Tuning a minibinder against a Pseudomonas HEAT repeat protein

The target is a HEAT repeat domain-containing protein from Pseudomonas.

Target sequence: MFIKFDKFIEMFADKEYSSDYWSDVAIIRAYEMLDGFSDADWLELLAVVDSKSDFWVLRLCETLGDPDERALVVLLKVTSRHGNRAIYVALESIRSMISLGLDVSAYADEINAATERARQTTGKVSLLSTFQ

Starting minibinder: MLDRLRRVLGDSASRKASLILERFFLNNVERLSEEELVRRARGVGERAGVSDLEAVEAFARELVRERDAR

Computed backbone of the complex, before any changes:
Amino acid sequence: MFIKFDKFIEMFADKEYSSDYWSDVAIIRAYEMLDGFSDADWLELLAVVDSKSDFWVLRLCETLGDPDERALVVLLKVTSRHGNRAIYVALESIRSMISLGLDVSAYADEINAATERARQTTGKVSLLSTFQ
Amino acid sequence: MLDRLRRVLGDSASRKASLILERFFLNNVERLSEEELVRRARGVGERAGVSDLEAVEAFARELVRERDAR
């Protein structure tokens, strides 16, 4: 499944291609593909995410909000990347997972560090309220 | 936003439909007119399987009112 997902996200990893079509239509398909991910697919994603473009990673983060520790680990790896908008989207997706019941207590220090990096890198964000 | 959206939609929307709508609103609420936001949110809800599409539209209008009050 990962190879199909990778190719699908790549179609929307160009800023000019279609944010409207992505947000209205294509993201639904990406969520369906993620339902089919095996442990091996998640490991493949984790192994390559650092090599992907900023827009690829942004699109990925938008699809990861359903509670899953494997997805949380990917999002946390994304937050260690500097200077991209994906940090904010990754933190919003972590917030969604928490809101839907994922226990993130084992990752609290890493989430707090990522929140601080986001605040210092691109200005003020109200993401701290998502941990309260 | 997600908690509010899930309360408004209740059983009308799956967990994933609510996430998809939240992503739509986060990406678009600041840049679209009320008419366009409401229309496109309804379309997203329909494609994601939401049954109470009028609740989707009402939520979109609430977000616009909050945006405009800022």

Every structure and binding effect described here comes from computation, not from measurement.

The first step makes two substitutions in the binder's second helix. With Lys16Arg and Leu26Met, the predicted hold on the target tightens. Like the lysine, Arg16 rests against target Tyr31 and pairs with Asp35, but its broad, positive tip also forms a salt bridge to target Asp66. Met26 settles against target Glu92, which the leucine only grazes. Either substitution could be responsible, and both go into the running best.

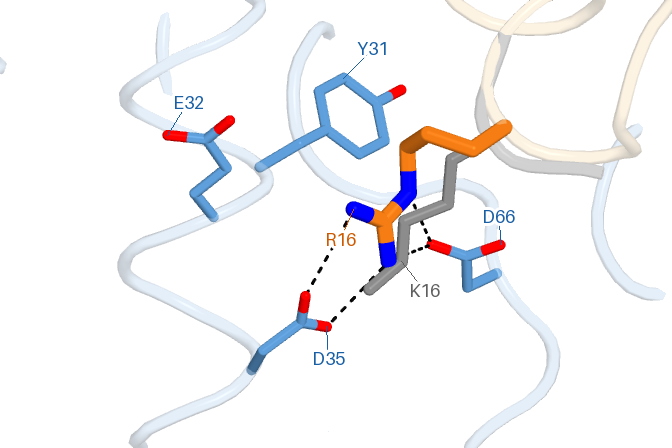
Lys16Arg near target Tyr31, Asp35 and Asp66, with the old side chain gray, the new one orange and target residues blue. Dashes in these pictures mark polar contacts in a single prediction; some don't hold up in repeat predictions, and the text doesn't count them.

Next comes Arg15Glu, in the same helix. The predicted call is that it enhances binding. Glu15 keeps the contact with target Leu100 and gives up target Pro67, while binder Arg6 gains a hydrogen bond to the backbone of target Ser99. That bond may contribute, though the local contacts offer no clear explanation. Glu15 is carried forward.

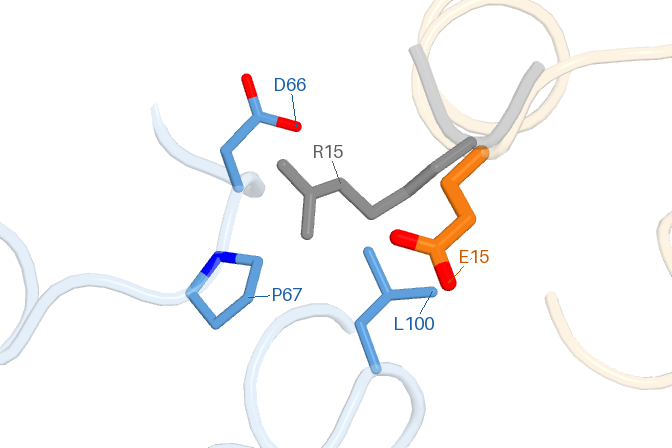
Arg15Glu beside target Asp66, Pro67 and Leu100.

Should Glu22Tyr be made, recognition of the target is expected to deteriorate sharply. Glu22, midway along the second helix, sits near the like charge of target Glu92, whereas tyrosine leans on that residue and hydrogen bonds to it. However, binder Leu2 loses touch with target Ser96, and binder Asp3 and Arg6 lose their hydrogen bonds to target Ser99. The bulky ring may be displacing the first helix, and Glu22 stays.

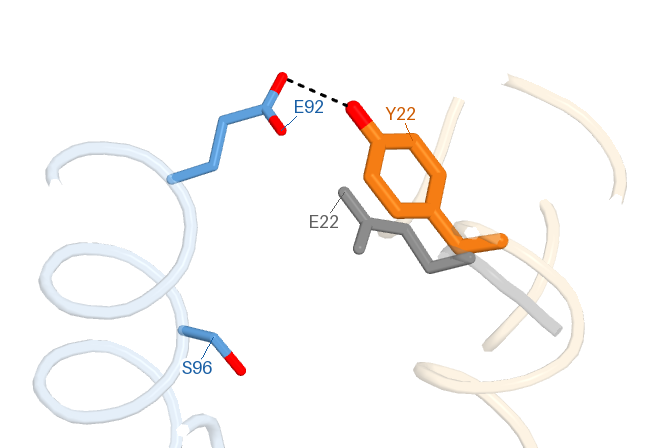
Glu22Tyr with target Glu92 and Ser96.

With Arg16Tyr, the modelled hold loosens greatly, and the binder has no reliable placement on the target. A neutral ring cannot reproduce arginine's salt bridges to target Asp35 and Asp66, which is the likely cost. The running best keeps Arg16.

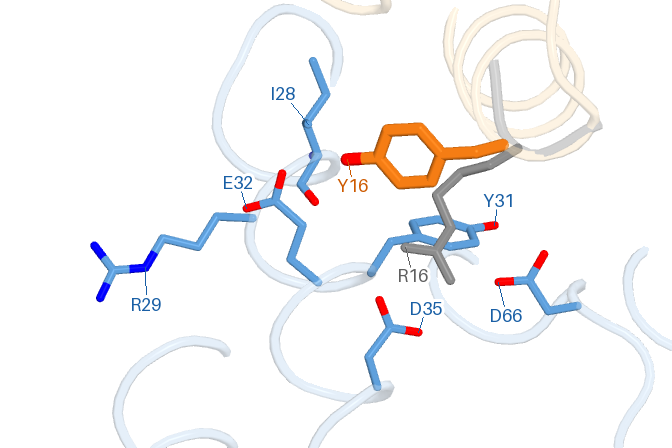
Arg16Tyr laid onto the earlier pose, near target Tyr31, Asp35 and Asp66.

The fifth step pairs Asp3His in the first helix with Phe24Arg in the second. The prediction is much reduced binding, with no trustworthy arrangement of the complex. In the running best, Asp3 hydrogen bonds to target Ser99, and Phe24 lies against target Ser23 and Asp24. Disturbing either contact could explain the result, so neither substitution can be singled out. Both are dropped.

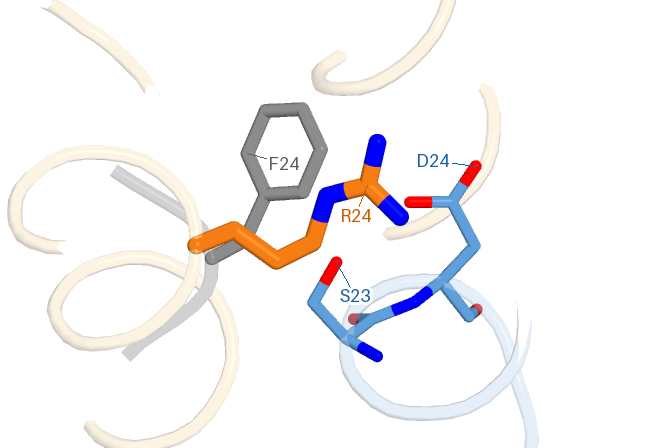
Phe24Arg overlaid on the earlier pose, by target Ser23 and Asp24.

If Arg40Lys and Arg47His are made in the third helix, predicted recognition deteriorates badly. Arg40 forms salt bridges to target Asp20 and Asp24, but lysine retains only Asp24. Arg47 hydrogen bonds to the backbone of target Asp24 and touches Val25, while histidine merely brushes target Asp24 and Ile28. Binder Phe24 and Met26 also lose some packing. This acidic patch seems to suit arginine's reach, and both arginines remain.

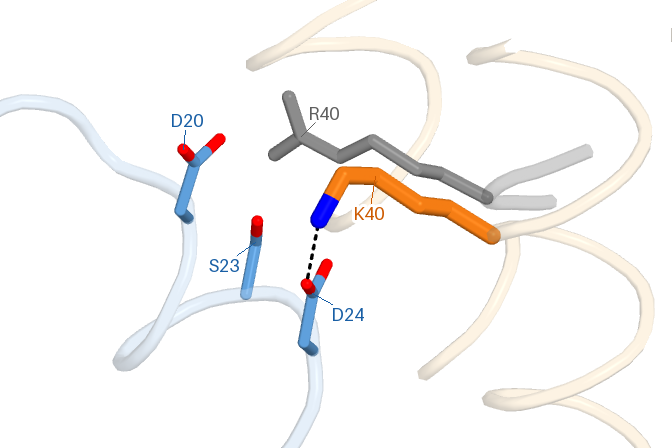
Arg40Lys with target Asp20, Ser23 and Asp24.

With Arg23Trp, the computed hold becomes far looser, and the binder's position is uncertain. From the second helix, Arg23 lies along target Ile27 and Glu62, hydrogen bonding to the target's backbone at Glu62 and Leu64 and to its Ser93 and Ser96. A rigid indole probably cannot serve such a spread of partners. Arg23 is retained.

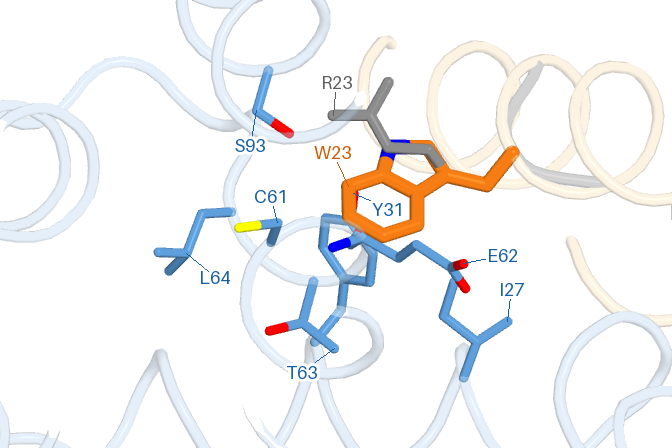
Arg23Trp placed on the earlier pose, among target Ile27, Glu62, Leu64 and Ser93.

Asp3Lys and Asn28His arrive together, and the predicted call is a large reduction in binding. Lys3 touches target Ser99 without the aspartate's hydrogen bond. His28, late in the second helix, preserves the hydrogen bond to target Ser23 and adds packing there and on target Asp20. Meanwhile, binder Arg23 loses its bond to target Ser93, and binder Asn27 slips off target Ser23. The losses apparently outweigh the added packing, and the pair is set aside.

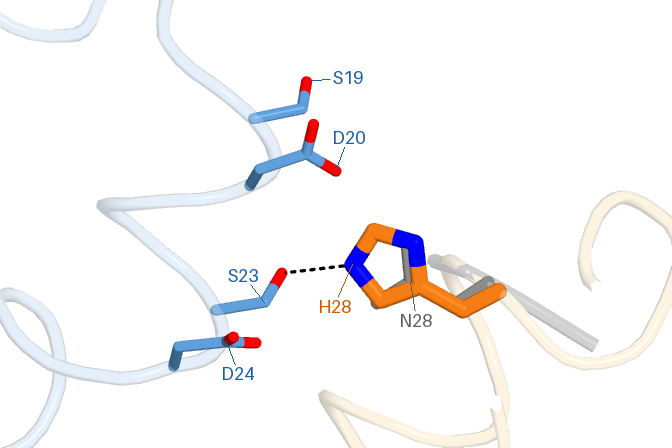
Asn28His near target Asp20, Ser23 and Asp24.

Should Glu22Asn be made, recognition is predicted to fall steeply. Asparagine removes the negative charge near target Glu92 but finds no lasting partner. Binder Arg23 exchanges its hydrogen bonds to target Leu64 and Ser96 for one to the backbone of target Cys61, and binder Asn27 again leaves target Ser23. Relieving an apparent repulsion may thus unsettle useful neighbors. Glu22 stays in place.

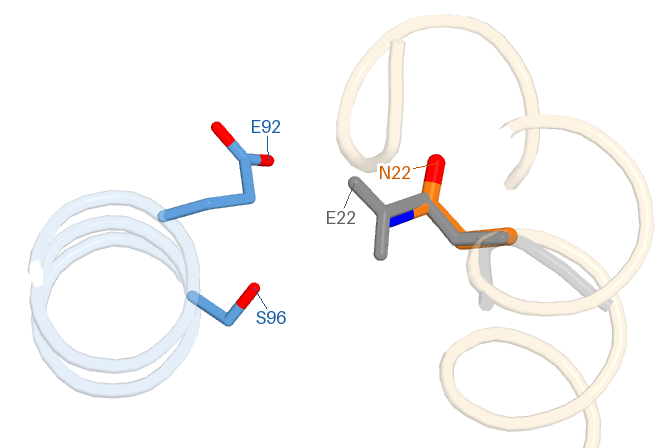
Glu22Asn beside target Glu92 and Ser96.

With Arg6Ala and Arg23His, the expected hold slackens severely, leaving no dependable model of the complex. Alanine lacks the side chain with which Arg6 reaches from the first helix to target Ser99 and Leu100. Histidine is probably too short for Arg23's hydrogen bonds around target Glu62. Their effects cannot be separated, and neither is kept.

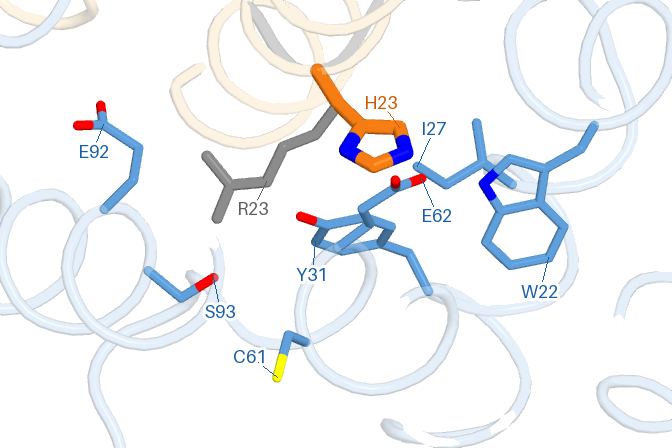
Arg23His laid onto the earlier pose, with target Ile27, Glu62 and Ser93.

The eleventh step combines Asp3Glu and Ile20Glu. Binding is predicted to be far weaker, and the binder cannot be placed with confidence. Ile20, in the second helix, nestles against target Ile28 and Tyr31, a greasy surface where burying a carboxylate would probably be costly. Lengthening Asp3 could also disturb its bond to target Ser99. The running best is unchanged.

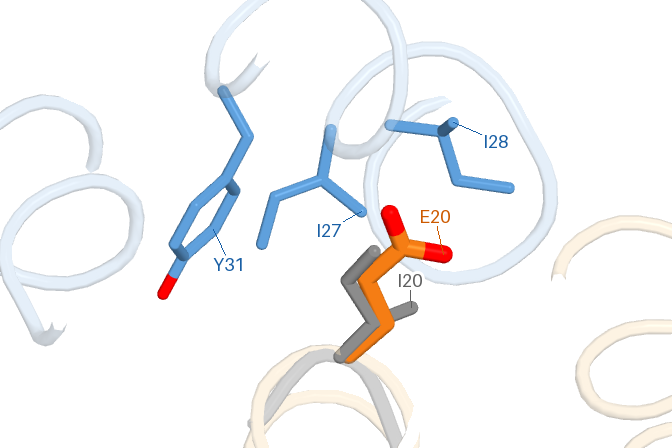
Ile20Glu overlaid on the earlier pose, against target Ile27, Ile28 and Tyr31.

If Leu2Tyr and Arg16Lys are made, modelled recognition deteriorates greatly, and the new contacts are uncertain. Leu2, in the first helix, fits against target Ser96 and Leu100, where tyrosine may be too large. Lysine may also forfeit Arg16's salt bridge to target Asp66. Both substitutions are discarded.

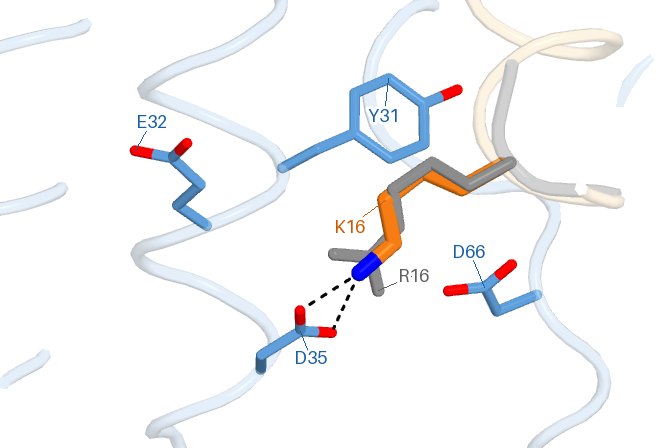
Arg16Lys with target Tyr31, Glu32, Asp35 and Asp66.

With Arg16Trp, the predicted hold loosens drastically, and no convincing bound arrangement emerges. Tryptophan could in principle lie against target Tyr31 as arginine does, but like tyrosine it offers no charge to target Asp35 and Asp66. Aromatic bulk appears to be a poor replacement, so Arg16 remains.

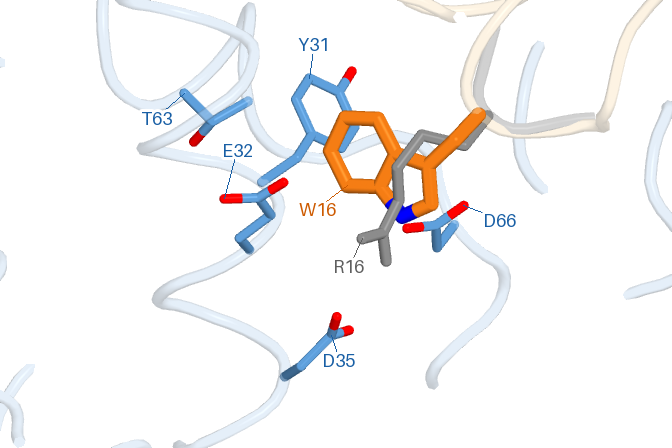
Arg16Trp placed on the earlier pose, near target Tyr31, Asp35 and Asp66.

The next step is Ala48Val, in the third helix. The prediction is enhanced binding. Alanine scarcely reaches target Ile28, whereas the branched valine sits against it, and binder Arg47 now touches it too. Covering more of this hydrophobic side chain is the likely benefit. Val48 joins the running best.

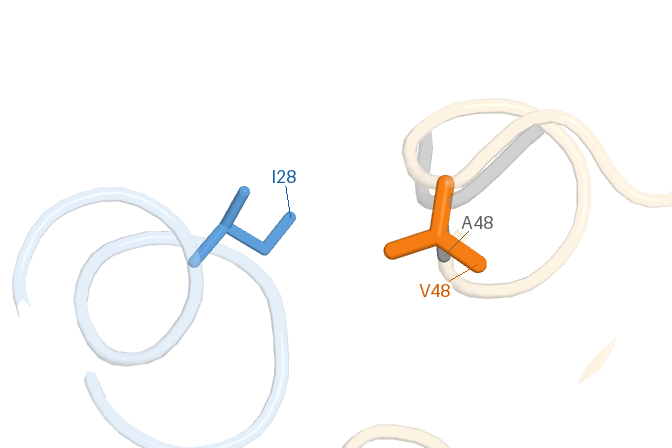
Ala48Val next to target Ile28.

Should Arg16Lys be made alone, recognition is expected to deteriorate. Lysine keeps the contact with target Tyr31 and the salt bridge to Asp35 but loses target Asp66, and a new contact between binder Met26 and target Val89 does not make up the difference. The decline is milder than with either aromatic residue, suggesting that positive charge does part of the job and arginine's reach adds to it. Arg16 stays.

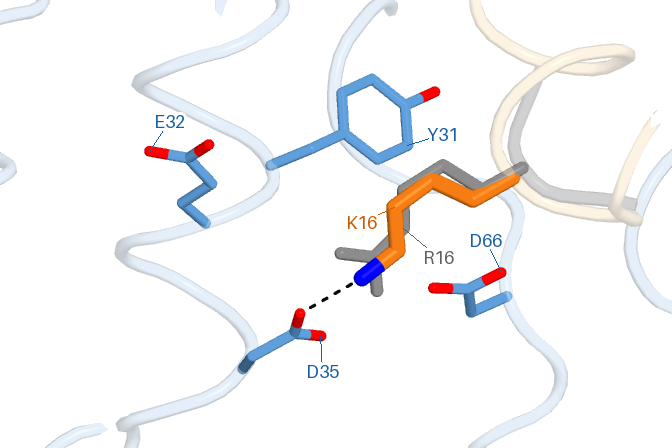
Arg16Lys beside target Tyr31, Asp35 and Asp66.

With Arg23Gln and Arg47Gln, the computed hold is far weaker, and the binder's placement is unresolved. Glutamine can donate hydrogen bonds, but it is shorter than arginine and neutral. It may fail to replace Arg23 at target Glu62, Leu64 and Ser96, or Arg47 at target Asp24, Val25 and Ile28, or both. Neither substitution is adopted.

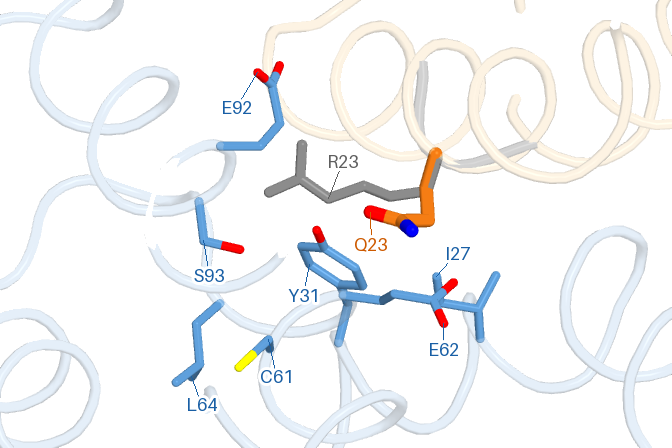
Arg23Gln laid onto the earlier pose, among target Ile27, Glu62 and Leu64.

The best design overall carries Arg15Glu, Lys16Arg, Leu26Met and Ala48Val. It is predicted to bind far better than the starting design, and its interface is modelled with confidence.

Final sequence: MLDRLRRVLGDSASERASLILERFFMNNVERLSEEELVRRARGVGERVGVSDLEAVEAFARELVRERDAR

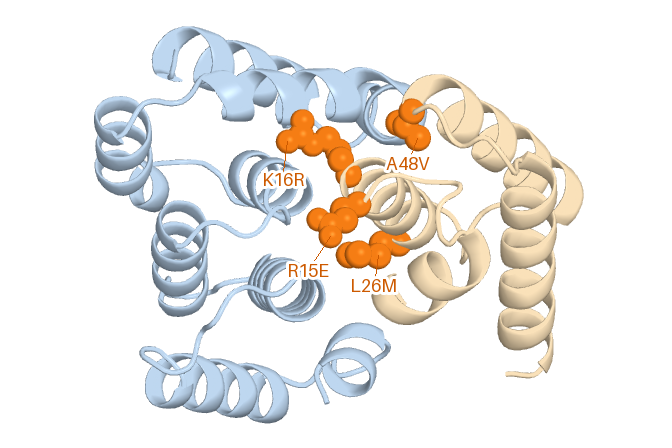
The whole final complex, with the target pale blue, the binder pale orange and side chains that differ from the start as orange spheres.

Against this target, the predictions favor long, positive side chains facing acidic groups and exposed backbone. Binder Arg16 spans target Asp35 and Asp66, and binder Arg23 bonds to target Glu62, Leu64 and Ser96. Binder Arg40 and Arg47 serve the patch around target Asp20 and Asp24, although their support comes only from paired substitutions.

The predictions also favor modestly sized hydrophobic residues: binder Val48 and Ile20 at target Ile28, and binder Leu2 at target Leu100, with only the valine tested alone. They prefer glutamate to arginine at binder position 15, and to tyrosine or asparagine at position 22, despite the nearby negative charge. They discourage swapping the interface arginines for rings or shorter side chains, probably a charge at binder position 20, and any local gain that comes at the expense of hydrogen bonds elsewhere in the interface.